# Design review of a minibinder against a GNAT family acetyltransferase

The target was an acetyltransferase (GNAT) family protein from Eubacteriales.

Target sequence: MNIEYTEELNDEIYDLIGDGFNKYADEHDTECNYREFAFVAREGDELAGVVTCNTLYKEIRVHDLIIAEKYRRHRLGSAMLKAIEDHFKDKGFDNINLTTYAFQAPEFYKKCGYELEFVRKNKTDPKLDKYFFAKYF

Starting binder sequence: MSQLGYILARLRRKAAERLRAGEDEEKTARQEQYLAQYFISGLGLSPLEKAAAFEAVAEIIEEVREEVRRER

Predicted complex (target, then binder):
């Protein structure tokens, strides 16, 4: 048995993964439901903020939440998270989840009502401790 | 062939294979579209490249559905 590193996937590797996913999905009566999207905030024509997300199964994963500097004192970040919550409310989703590093914004998500479920400690660099947040519908 | 090329080629081949085998058209299209988009998300493409790739996924599915329908 040979196990090797590669950064490039080919036809047969994608077939193995895809066929496996479809078989597993059929056996368990599930769909991955993968879709990427964003919520965008504008003041007139000016872009004030963006949050990027994807669905996967019954979850919504938040990737990037970025607020333009001149709009940061307007609670726009929490409003954008609320927009996600309202959009997916009562549509069969279980939770919205995300991760953030200790040096980023863990206190912001707590204030937005997200539950801290886990902290993965970084052995050598505490600012890289990773915080796992979720909010359940 | 690029990794994107392999993903799109797989999409065309698997969608056609499943539809010709009589699998449900809407379920097949949905499953293969989700899977292709998921694979594409792992490629680290620029936003413009990703948008073009997702558009290609939709186009391929429609082409395959038309092709199989014409065979019947």
């Amino acid at each position: 048995m040979n196990i090797e590193y590669t950064e490039e996937l080919n036809d047969e590797i994608y077939d193995l993964i895809g066929d496996g996913f479809n078989k597993y999905a059929d056996e368990h009566d599930t769909e991955c439901n993968y879709r990427e999207f964003a919520f965008v905030a504008r003041e007139g024509d000016e872009l004030a903020g963006v949050v990027t997300c994807n669905t996967l199964y019954k979850e919504i994963r938040v990737h990037d939440l970025i607020i333009a500097e001149k709009y940061r004192r307007h609670r726009l970040g929490s409003a954008m998270l609320k927009a996600i919550e309202d959009h997916f409310k009562d549509k069969g989703f279980d939770n919205i989840n995300l991760t953030t590093y200790a040096f980023q914004a863990p206190e912001f998500y707590k204030k937005c009502g997200y539950e801290l479920e886990f902290v993965r400690k970084n052995k050598t660099d505490p600012k890289l401790d990773k915080y796992f947040f979720a909010k359940y519908f | 062939m690029s990794q994107l090329g392999y993903i799109l080629a797989r999409l065309r081949r698997k969608a056609a294979e499943r539809l010709r085998a009589g699998e449900d058209e809407e379920k097949t299209a949905r499953q293969e579209q989700y899977l292709a988009q998921y694979f594409i998300s792992g490629l680290g493409l620029s936003p413009l490249e990703k948008a073009a790739a997702f558009e290609a996924v939709a186009e391929i599915i429609e082409e395959v559905r038309e092709e199989v329908r014409r065979e019947r």

All structures and outcomes here were predicted by a model, not measured, and real binding may differ.

## 1. Glutamine 3 to glutamate

With glutamine 3 changed to glutamate, the mutant was predicted to be an equivalent binder to the starting design. In helix 1, both residues lay against target Glu8 and Leu9 and hydrogen-bonded to the Leu9 backbone. Glu3 also reached target Tyr14, which binder Tyr6 released. The mutation was not kept.

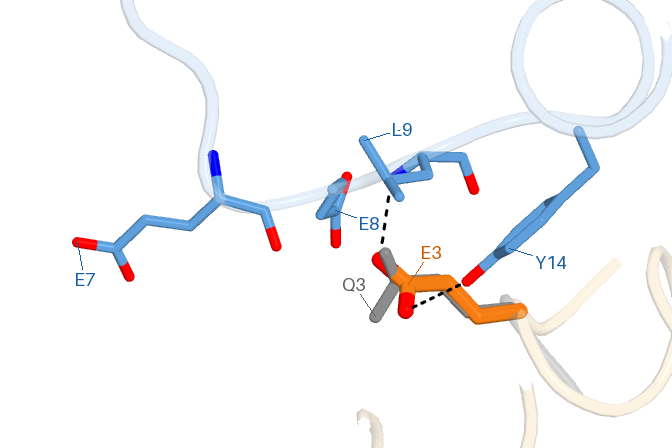
Binder glutamine 3 (gray) to glutamate (orange), with target Glu7, Glu8, Leu9 and Tyr14 in blue. Each close-up shows one of several predicted models, with close polar atoms joined by dashes; the text counts only contacts that most of the models share.

## 2. Isoleucine 7 to histidine and serine 41 to alanine

Carrying isoleucine 7 to histidine and serine 41 to alanine, the mutant was predicted to bind worse than the starting design and was dropped. Ile7 in helix 1 had rested on target Tyr14, while Ser41 in helix 2 had touched and hydrogen-bonded to target Tyr34. The mutant could not be placed reliably; a more polar position 7 or the missing hydroxyl could have been responsible.

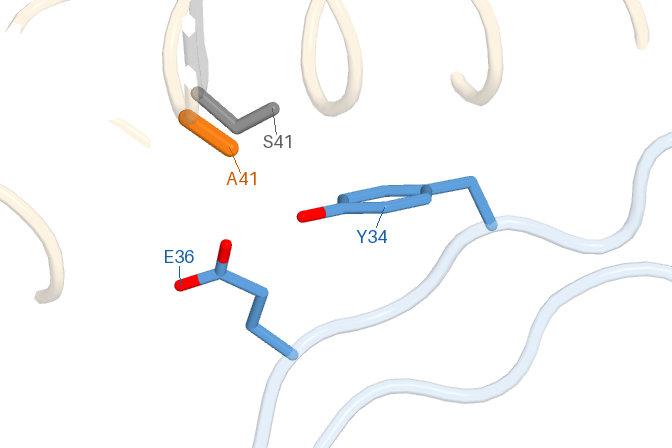
Binder serine 41 to alanine, with target Tyr34 and Glu36.

## 3. Phenylalanine 39 to valine

Given phenylalanine 39 to valine, predicted binding dropped sharply, and the starting design stood. The ring, on helix 2, had covered target Tyr14, Ile17 and Gly18. No dependable complex emerged, but the short, branched valine probably could not span that patch.

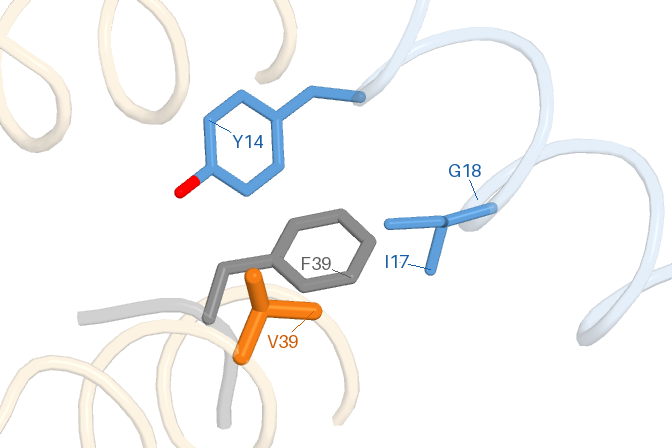
Binder phenylalanine 39 to valine, with target Tyr14, Ile17 and Gly18.

## 4. Leucine 35 to histidine and lysine 50 to glutamate

With leucine 35 to histidine and lysine 50 to glutamate installed, the mutant was predicted to be a far inferior binder and was discarded. Leu35 in helix 2 had fitted against target Gly18 and Phe21, and Lys50 in helix 3 had formed a salt bridge with target Glu36. The new arrangement was uncertain. A polar ring at a nonpolar contact and a reversed charge were both plausible causes.

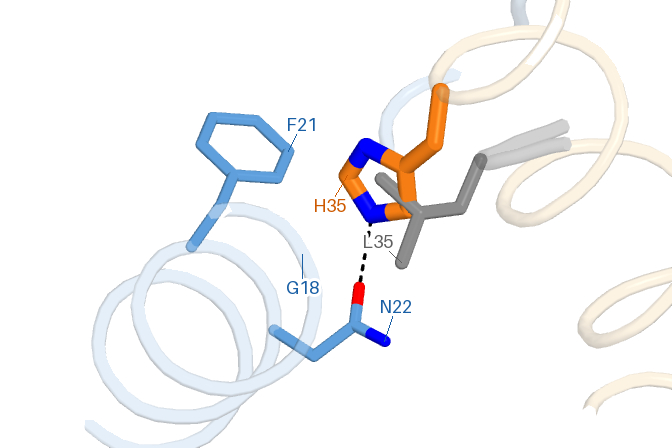
Binder leucine 35 to histidine, with target Gly18, Phe21 and Asn22.

## 5. Lysine 50 to arginine

Carrying lysine 50 to arginine, the mutant was expected to bind like the starting design. Arginine preserved the salt bridge with target Glu36, suggesting that either positive side chain served. Lysine was retained.

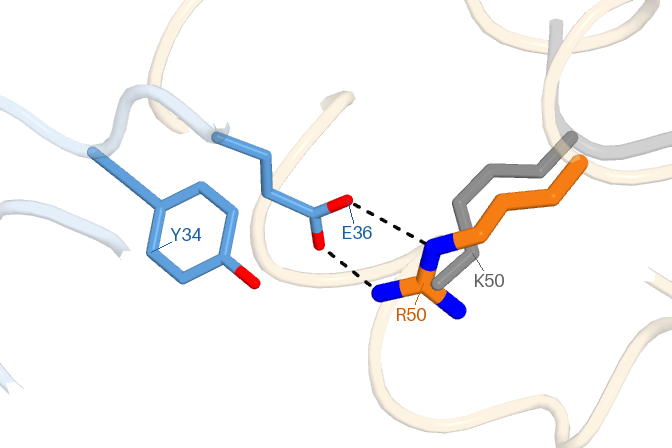
Binder lysine 50 to arginine, with target Tyr34 and Glu36.

## 6. Glutamine 3 to alanine

Given glutamine 3 to alanine, computed binding stayed about level, and the mutation was not adopted. Alanine gave up the contact with target Glu8 and the hydrogen bond to the Leu9 backbone, only grazing Leu9 and Tyr14. Elsewhere, binder Gln37 settled against target Tyr34. Together with the glutamate mutant, this implied that the Gln3 side chain contributed little.

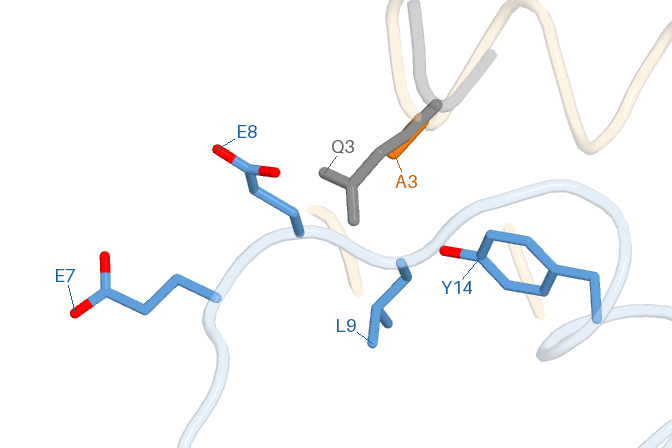
Binder glutamine 3 to alanine, with target Glu7, Glu8, Leu9 and Tyr14.

## 7. Tyrosine 38 to isoleucine

With tyrosine 38 changed to isoleucine, the mutant was predicted to be a superior binder and became the best design so far. Tyr38 in helix 2 had met target Phe21 and Tyr34; isoleucine met only Tyr34. Binder Gln31 and Gln37 gained packing against target Asn22 and Tyr34, respectively, while binder Tyr34, Phe39 and Ser41 lost theirs against target Arg35, Gly18 and Tyr34. The smaller hydrophobic side chain may have let the helix seat more comfortably.

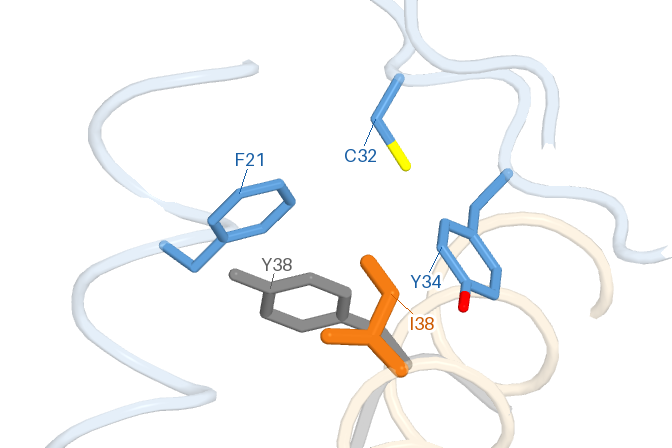
Binder tyrosine 38 to isoleucine, with target Phe21, Cys32 and Tyr34.

## 8. Glutamine 31 to leucine

Carrying glutamine 31 to leucine, the mutant was predicted to bind far worse than the best design so far and was set aside. Gln31 in helix 2 had leaned on target Asn22 and hydrogen-bonded to Asp26. The model found no convincing placement, perhaps because leucine offered the aspartate no hydrogen bond donor.

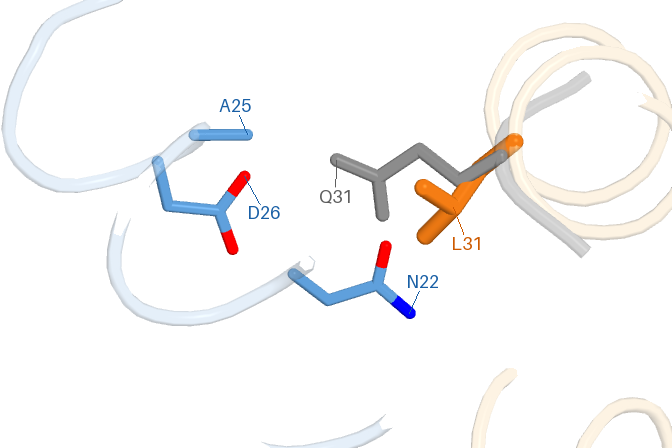
Binder glutamine 31 to leucine, overlaid on the earlier design's pose, with target Asn22, Ala25 and Asp26.

## 9. Phenylalanine 54 to asparagine

Given phenylalanine 54 to asparagine, predicted binding rose, and the mutation was carried forward. Phe54 in helix 3 had pressed against target Glu36, whereas asparagine made no consistent contact. Binder Tyr34 gained a hydrogen bond to target Glu31, and binder Gln37 lost one to the backbone of target Tyr34. Removing a nonpolar ring from beside a carboxylate may have helped.

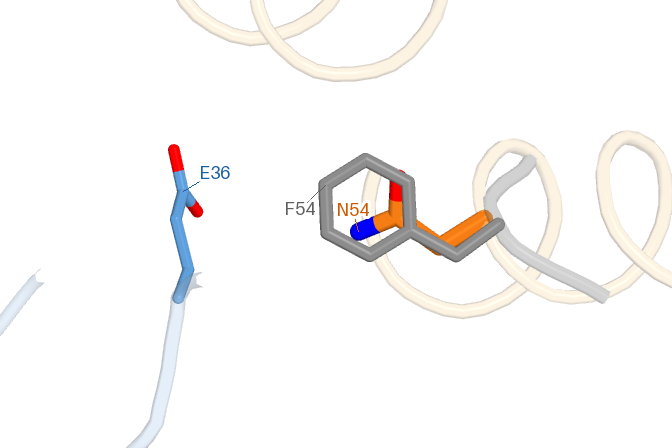
Binder phenylalanine 54 to asparagine, with target Glu36.

## 10. Tyrosine 6 to histidine and glutamine 37 to histidine

With tyrosine 6 to histidine and glutamine 37 to histidine installed, the mutant was modelled as a much poorer binder, and neither was kept. Tyr6 in helix 1 had spanned target Asn10, Asp11 and Tyr14; histidine held only Asp11, with a hydrogen bond. In helix 2, His37 kept the contact with target Tyr34 and added hydrogen bonds to it and Glu36. Binder Arg30 also came near the like-charged target Arg35. Lost packing or repulsion may have outweighed the new bonds, but the two mutations could not be separated.

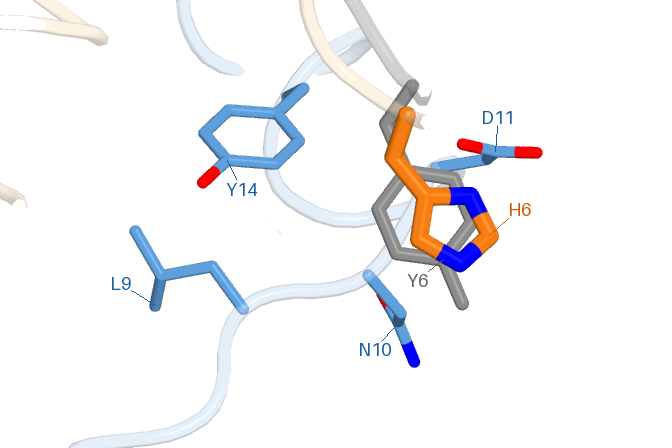
Binder tyrosine 6 to histidine, with target Leu9, Asn10, Asp11 and Tyr14.

## 11. Alanine 29 to valine and glycine 42 to glutamine

Carrying alanine 29 to valine and glycine 42 to glutamine, the mutant was predicted to bind better than the best design so far, and both were kept. Neither helix 2 position engaged the target consistently before or after, so contacts did not explain the gain. Replacing glycine can steady a helix, but neither mutation was tested alone.

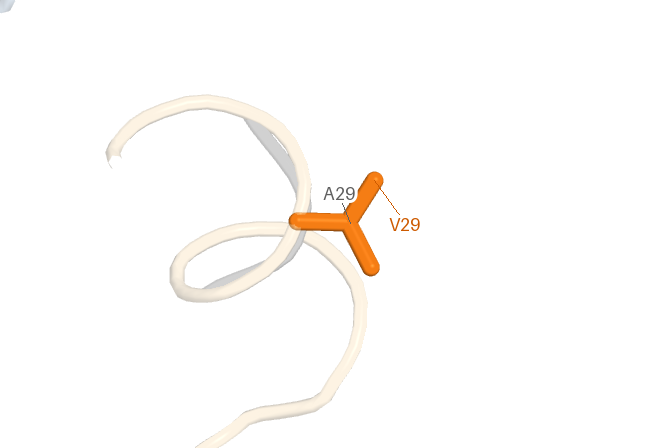
Binder alanine 29 to valine, with no target residue near enough to draw.

## 12. Tyrosine 6 to arginine and lysine 27 to glutamate

Given tyrosine 6 to arginine and lysine 27 to glutamate, computed binding fell steeply, and the pair was rejected. Arg6 stayed against target Asn10 and formed a salt bridge with Asp11 but left Tyr14. In helix 2, Glu27 replaced a salt bridge to target Asp26 with adjacent negative charges. That repulsion, the lost aromatic contact, or both could have explained the fall.

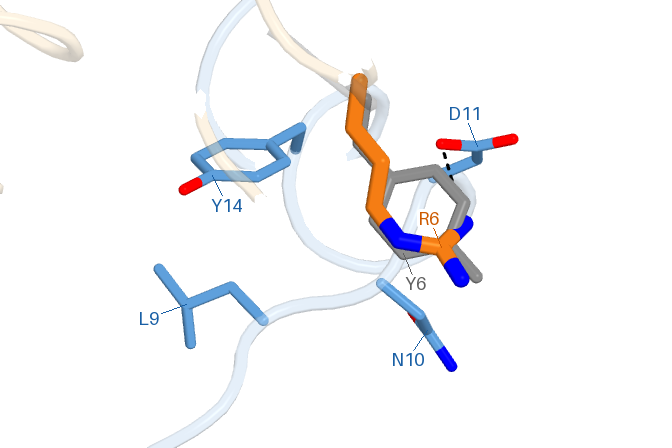
Binder tyrosine 6 to arginine, with target Leu9, Asn10, Asp11 and Tyr14.

## 13. Phenylalanine 39 to serine

With phenylalanine 39 changed to serine, the mutant was expected to be a far inferior binder and was dropped. The ring had lain across target Tyr14 and Ile17, while serine merely brushed Tyr14. New hydrogen bonds from binder Gln3 to target Tyr14 and binder Ser41 to target Tyr34 did not compensate. As with valine, the side chain seemed too small.

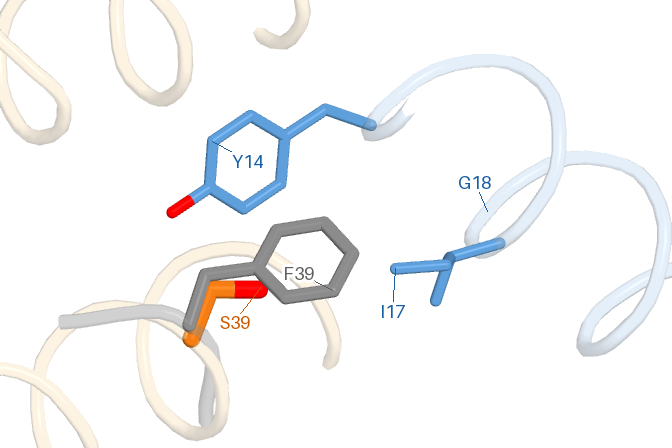
Binder phenylalanine 39 to serine, with target Tyr14, Ile17 and Gly18.

## 14. Isoleucine 7 to methionine and arginine 13 to tyrosine

Carrying isoleucine 7 to methionine and arginine 13 to tyrosine, the mutant was predicted to bind much worse than the best design so far, which stood. In helix 1, Ile7 had contacted target Tyr14, and Arg13 had paired with target Asp15. Without a trustworthy complex, the altered shape at position 7 and the lost charge at 13 both remained candidates.

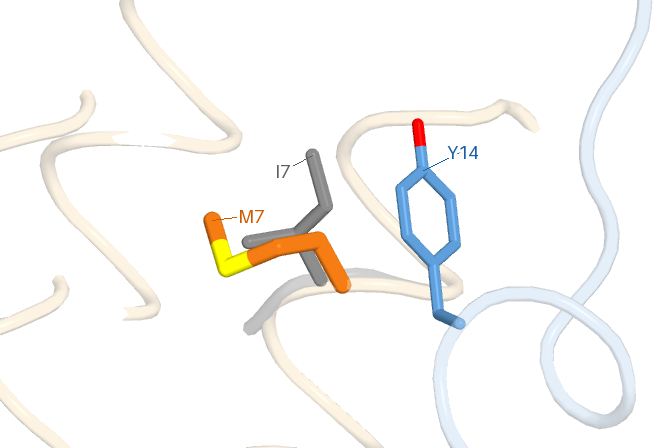
Binder isoleucine 7 to methionine, with target Tyr14.

## 15. Glutamine 31 to glutamate and phenylalanine 39 to tyrosine

Given glutamine 31 to glutamate and phenylalanine 39 to tyrosine, predicted binding dropped greatly, and neither was retained. The mutant's position on the target was unresolved. Judging from the earlier contacts, glutamate would have brought a negative charge to target Asp26, and tyrosine a hydroxyl to the hydrophobic patch at target Tyr14 and Ile17. Either could have been costly.

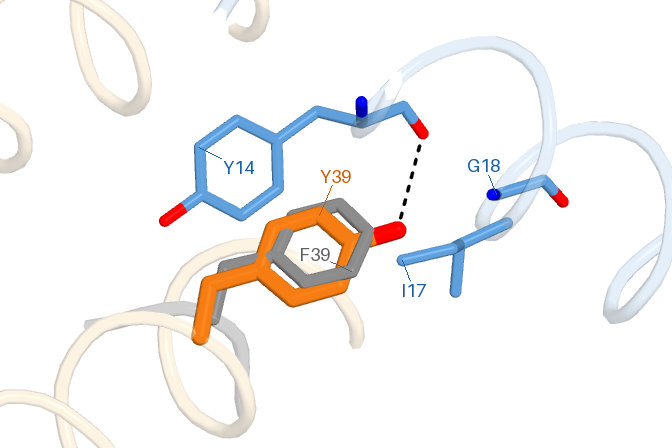
Binder phenylalanine 39 to tyrosine, with target Tyr14, Ile17 and Gly18.

## 16. Glutamine 31 to arginine and isoleucine 38 to tyrosine

With glutamine 31 to arginine and isoleucine 38 to tyrosine installed, the mutant was predicted to be a far weaker binder and was discarded. In place of glutamine's contacts, Arg31 hydrogen-bonded to the backbone of target Asn22 and formed salt bridges with Asp26 and Glu31. However, target Glu31 lost its salt bridge with binder Arg30 and its hydrogen bond with binder Tyr34. Binder Tyr38 regained target Phe21 but undid an earlier favorable mutation. That reversal and competition for Glu31 may both have contributed.

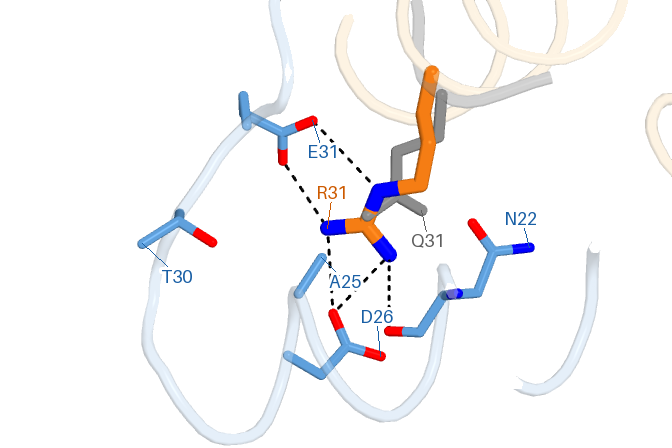
Binder glutamine 31 to arginine, with target Asn22, Ala25, Asp26, Thr30 and Glu31.

## 17. Glutamine 31 to glutamate

Carrying glutamine 31 to glutamate alone, the mutant was computed to bind far worse than the best design so far and was not kept. The contact with target Asn22 and the hydrogen bond to Asp26 vanished, leaving two carboxylates close together. As with leucine, a missing donor was a likely cause, here compounded by repulsion. This mutation could have accounted for mutant 15 by itself, leaving the effect of tyrosine at position 39 unknown.

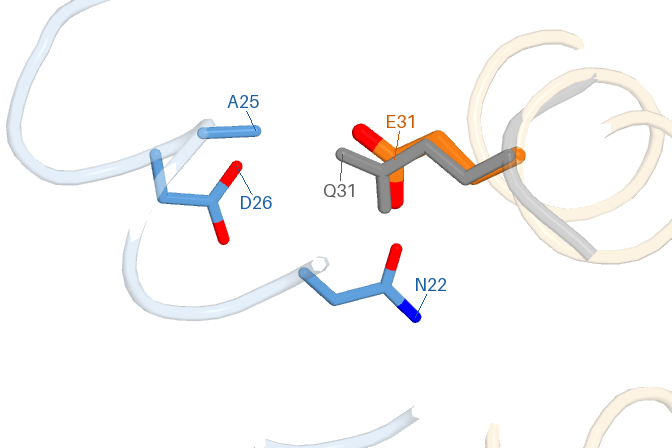
Binder glutamine 31 to glutamate, with target Asn22, Ala25 and Asp26.

## 18. Arginine 10 to lysine

Given arginine 10 to lysine, modelled binding fell sharply, and arginine stayed. From helix 1, Arg10 had stretched along target Tyr14, Asp15 and Gly18 and formed salt bridges with Asp15 and Asp19. Lysine still touched Tyr14 and Asp15 but made neither bridge. Charge alone was apparently insufficient without arginine's reach and broad guanidinium group.

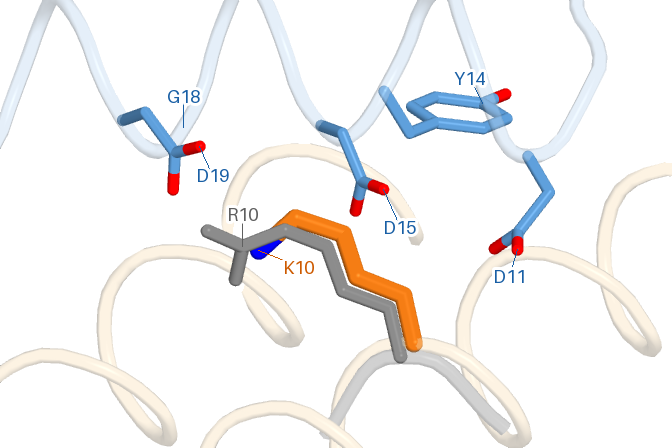
Binder arginine 10 to lysine, with target Asp11, Tyr14, Asp15, Gly18 and Asp19.

## 19. Leucine 35 to serine

With leucine 35 changed to serine, the mutant was predicted to be an inferior binder and was not adopted. Leucine had nestled against target Gly18 and Phe21, whereas serine only skimmed Gly18 and Asn22. Glycine leaves a hollow on a helix surface, which leucine probably filled better.

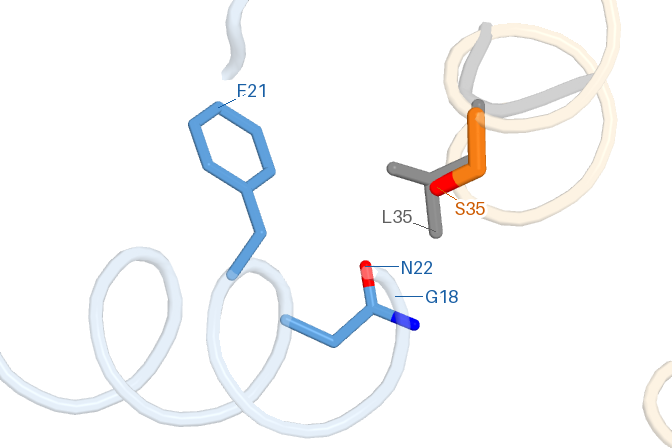
Binder leucine 35 to serine, with target Gly18, Phe21 and Asn22.

## The final design and what the predictions favored

The best design overall was mutant 11, combining alanine 29 to valine, tyrosine 38 to isoleucine, glycine 42 to glutamine and phenylalanine 54 to asparagine. It was predicted to bind far better than the starting design, and its interface was modelled with moderate confidence.

Final binder sequence: MSQLGYILARLRRKAAERLRAGEDEEKTVRQEQYLAQIFISQLGLSPLEKAAANEAVAEIIEEVREEVRRER

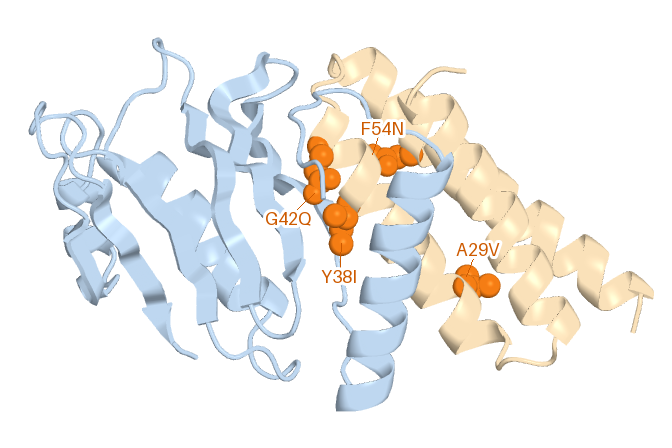
The final complex, with the target pale blue, the binder pale orange and the side chains that differ from the start as orange spheres.

The predictions favored a hydrophobic center on binder helix 2: phenylalanine at 39 against target Tyr14 and Ile17, leucine at 35 over target Gly18 and Phe21, and isoleucine in preference to tyrosine at 38, against target Tyr34. Around it they favored specific polar partners for the acidic target, above all binder Arg10 for target Asp15 and Asp19, and binder Gln31 for target Asn22 and Asp26. Binder Tyr6, Ile7, Arg13 and Lys27 also seemed worth keeping, although each was changed only in double mutants.

Binder position 3 tolerated glutamate or alanine, and position 50 accepted lysine or arginine. Asparagine at 54 and the pair Val29 and Gln42 were favored without lasting target contacts of their own. The predictions argued against small side chains at 35 or 39, leucine or glutamate at 31, lysine at 10, and phenylalanine at 54 beside target Glu36.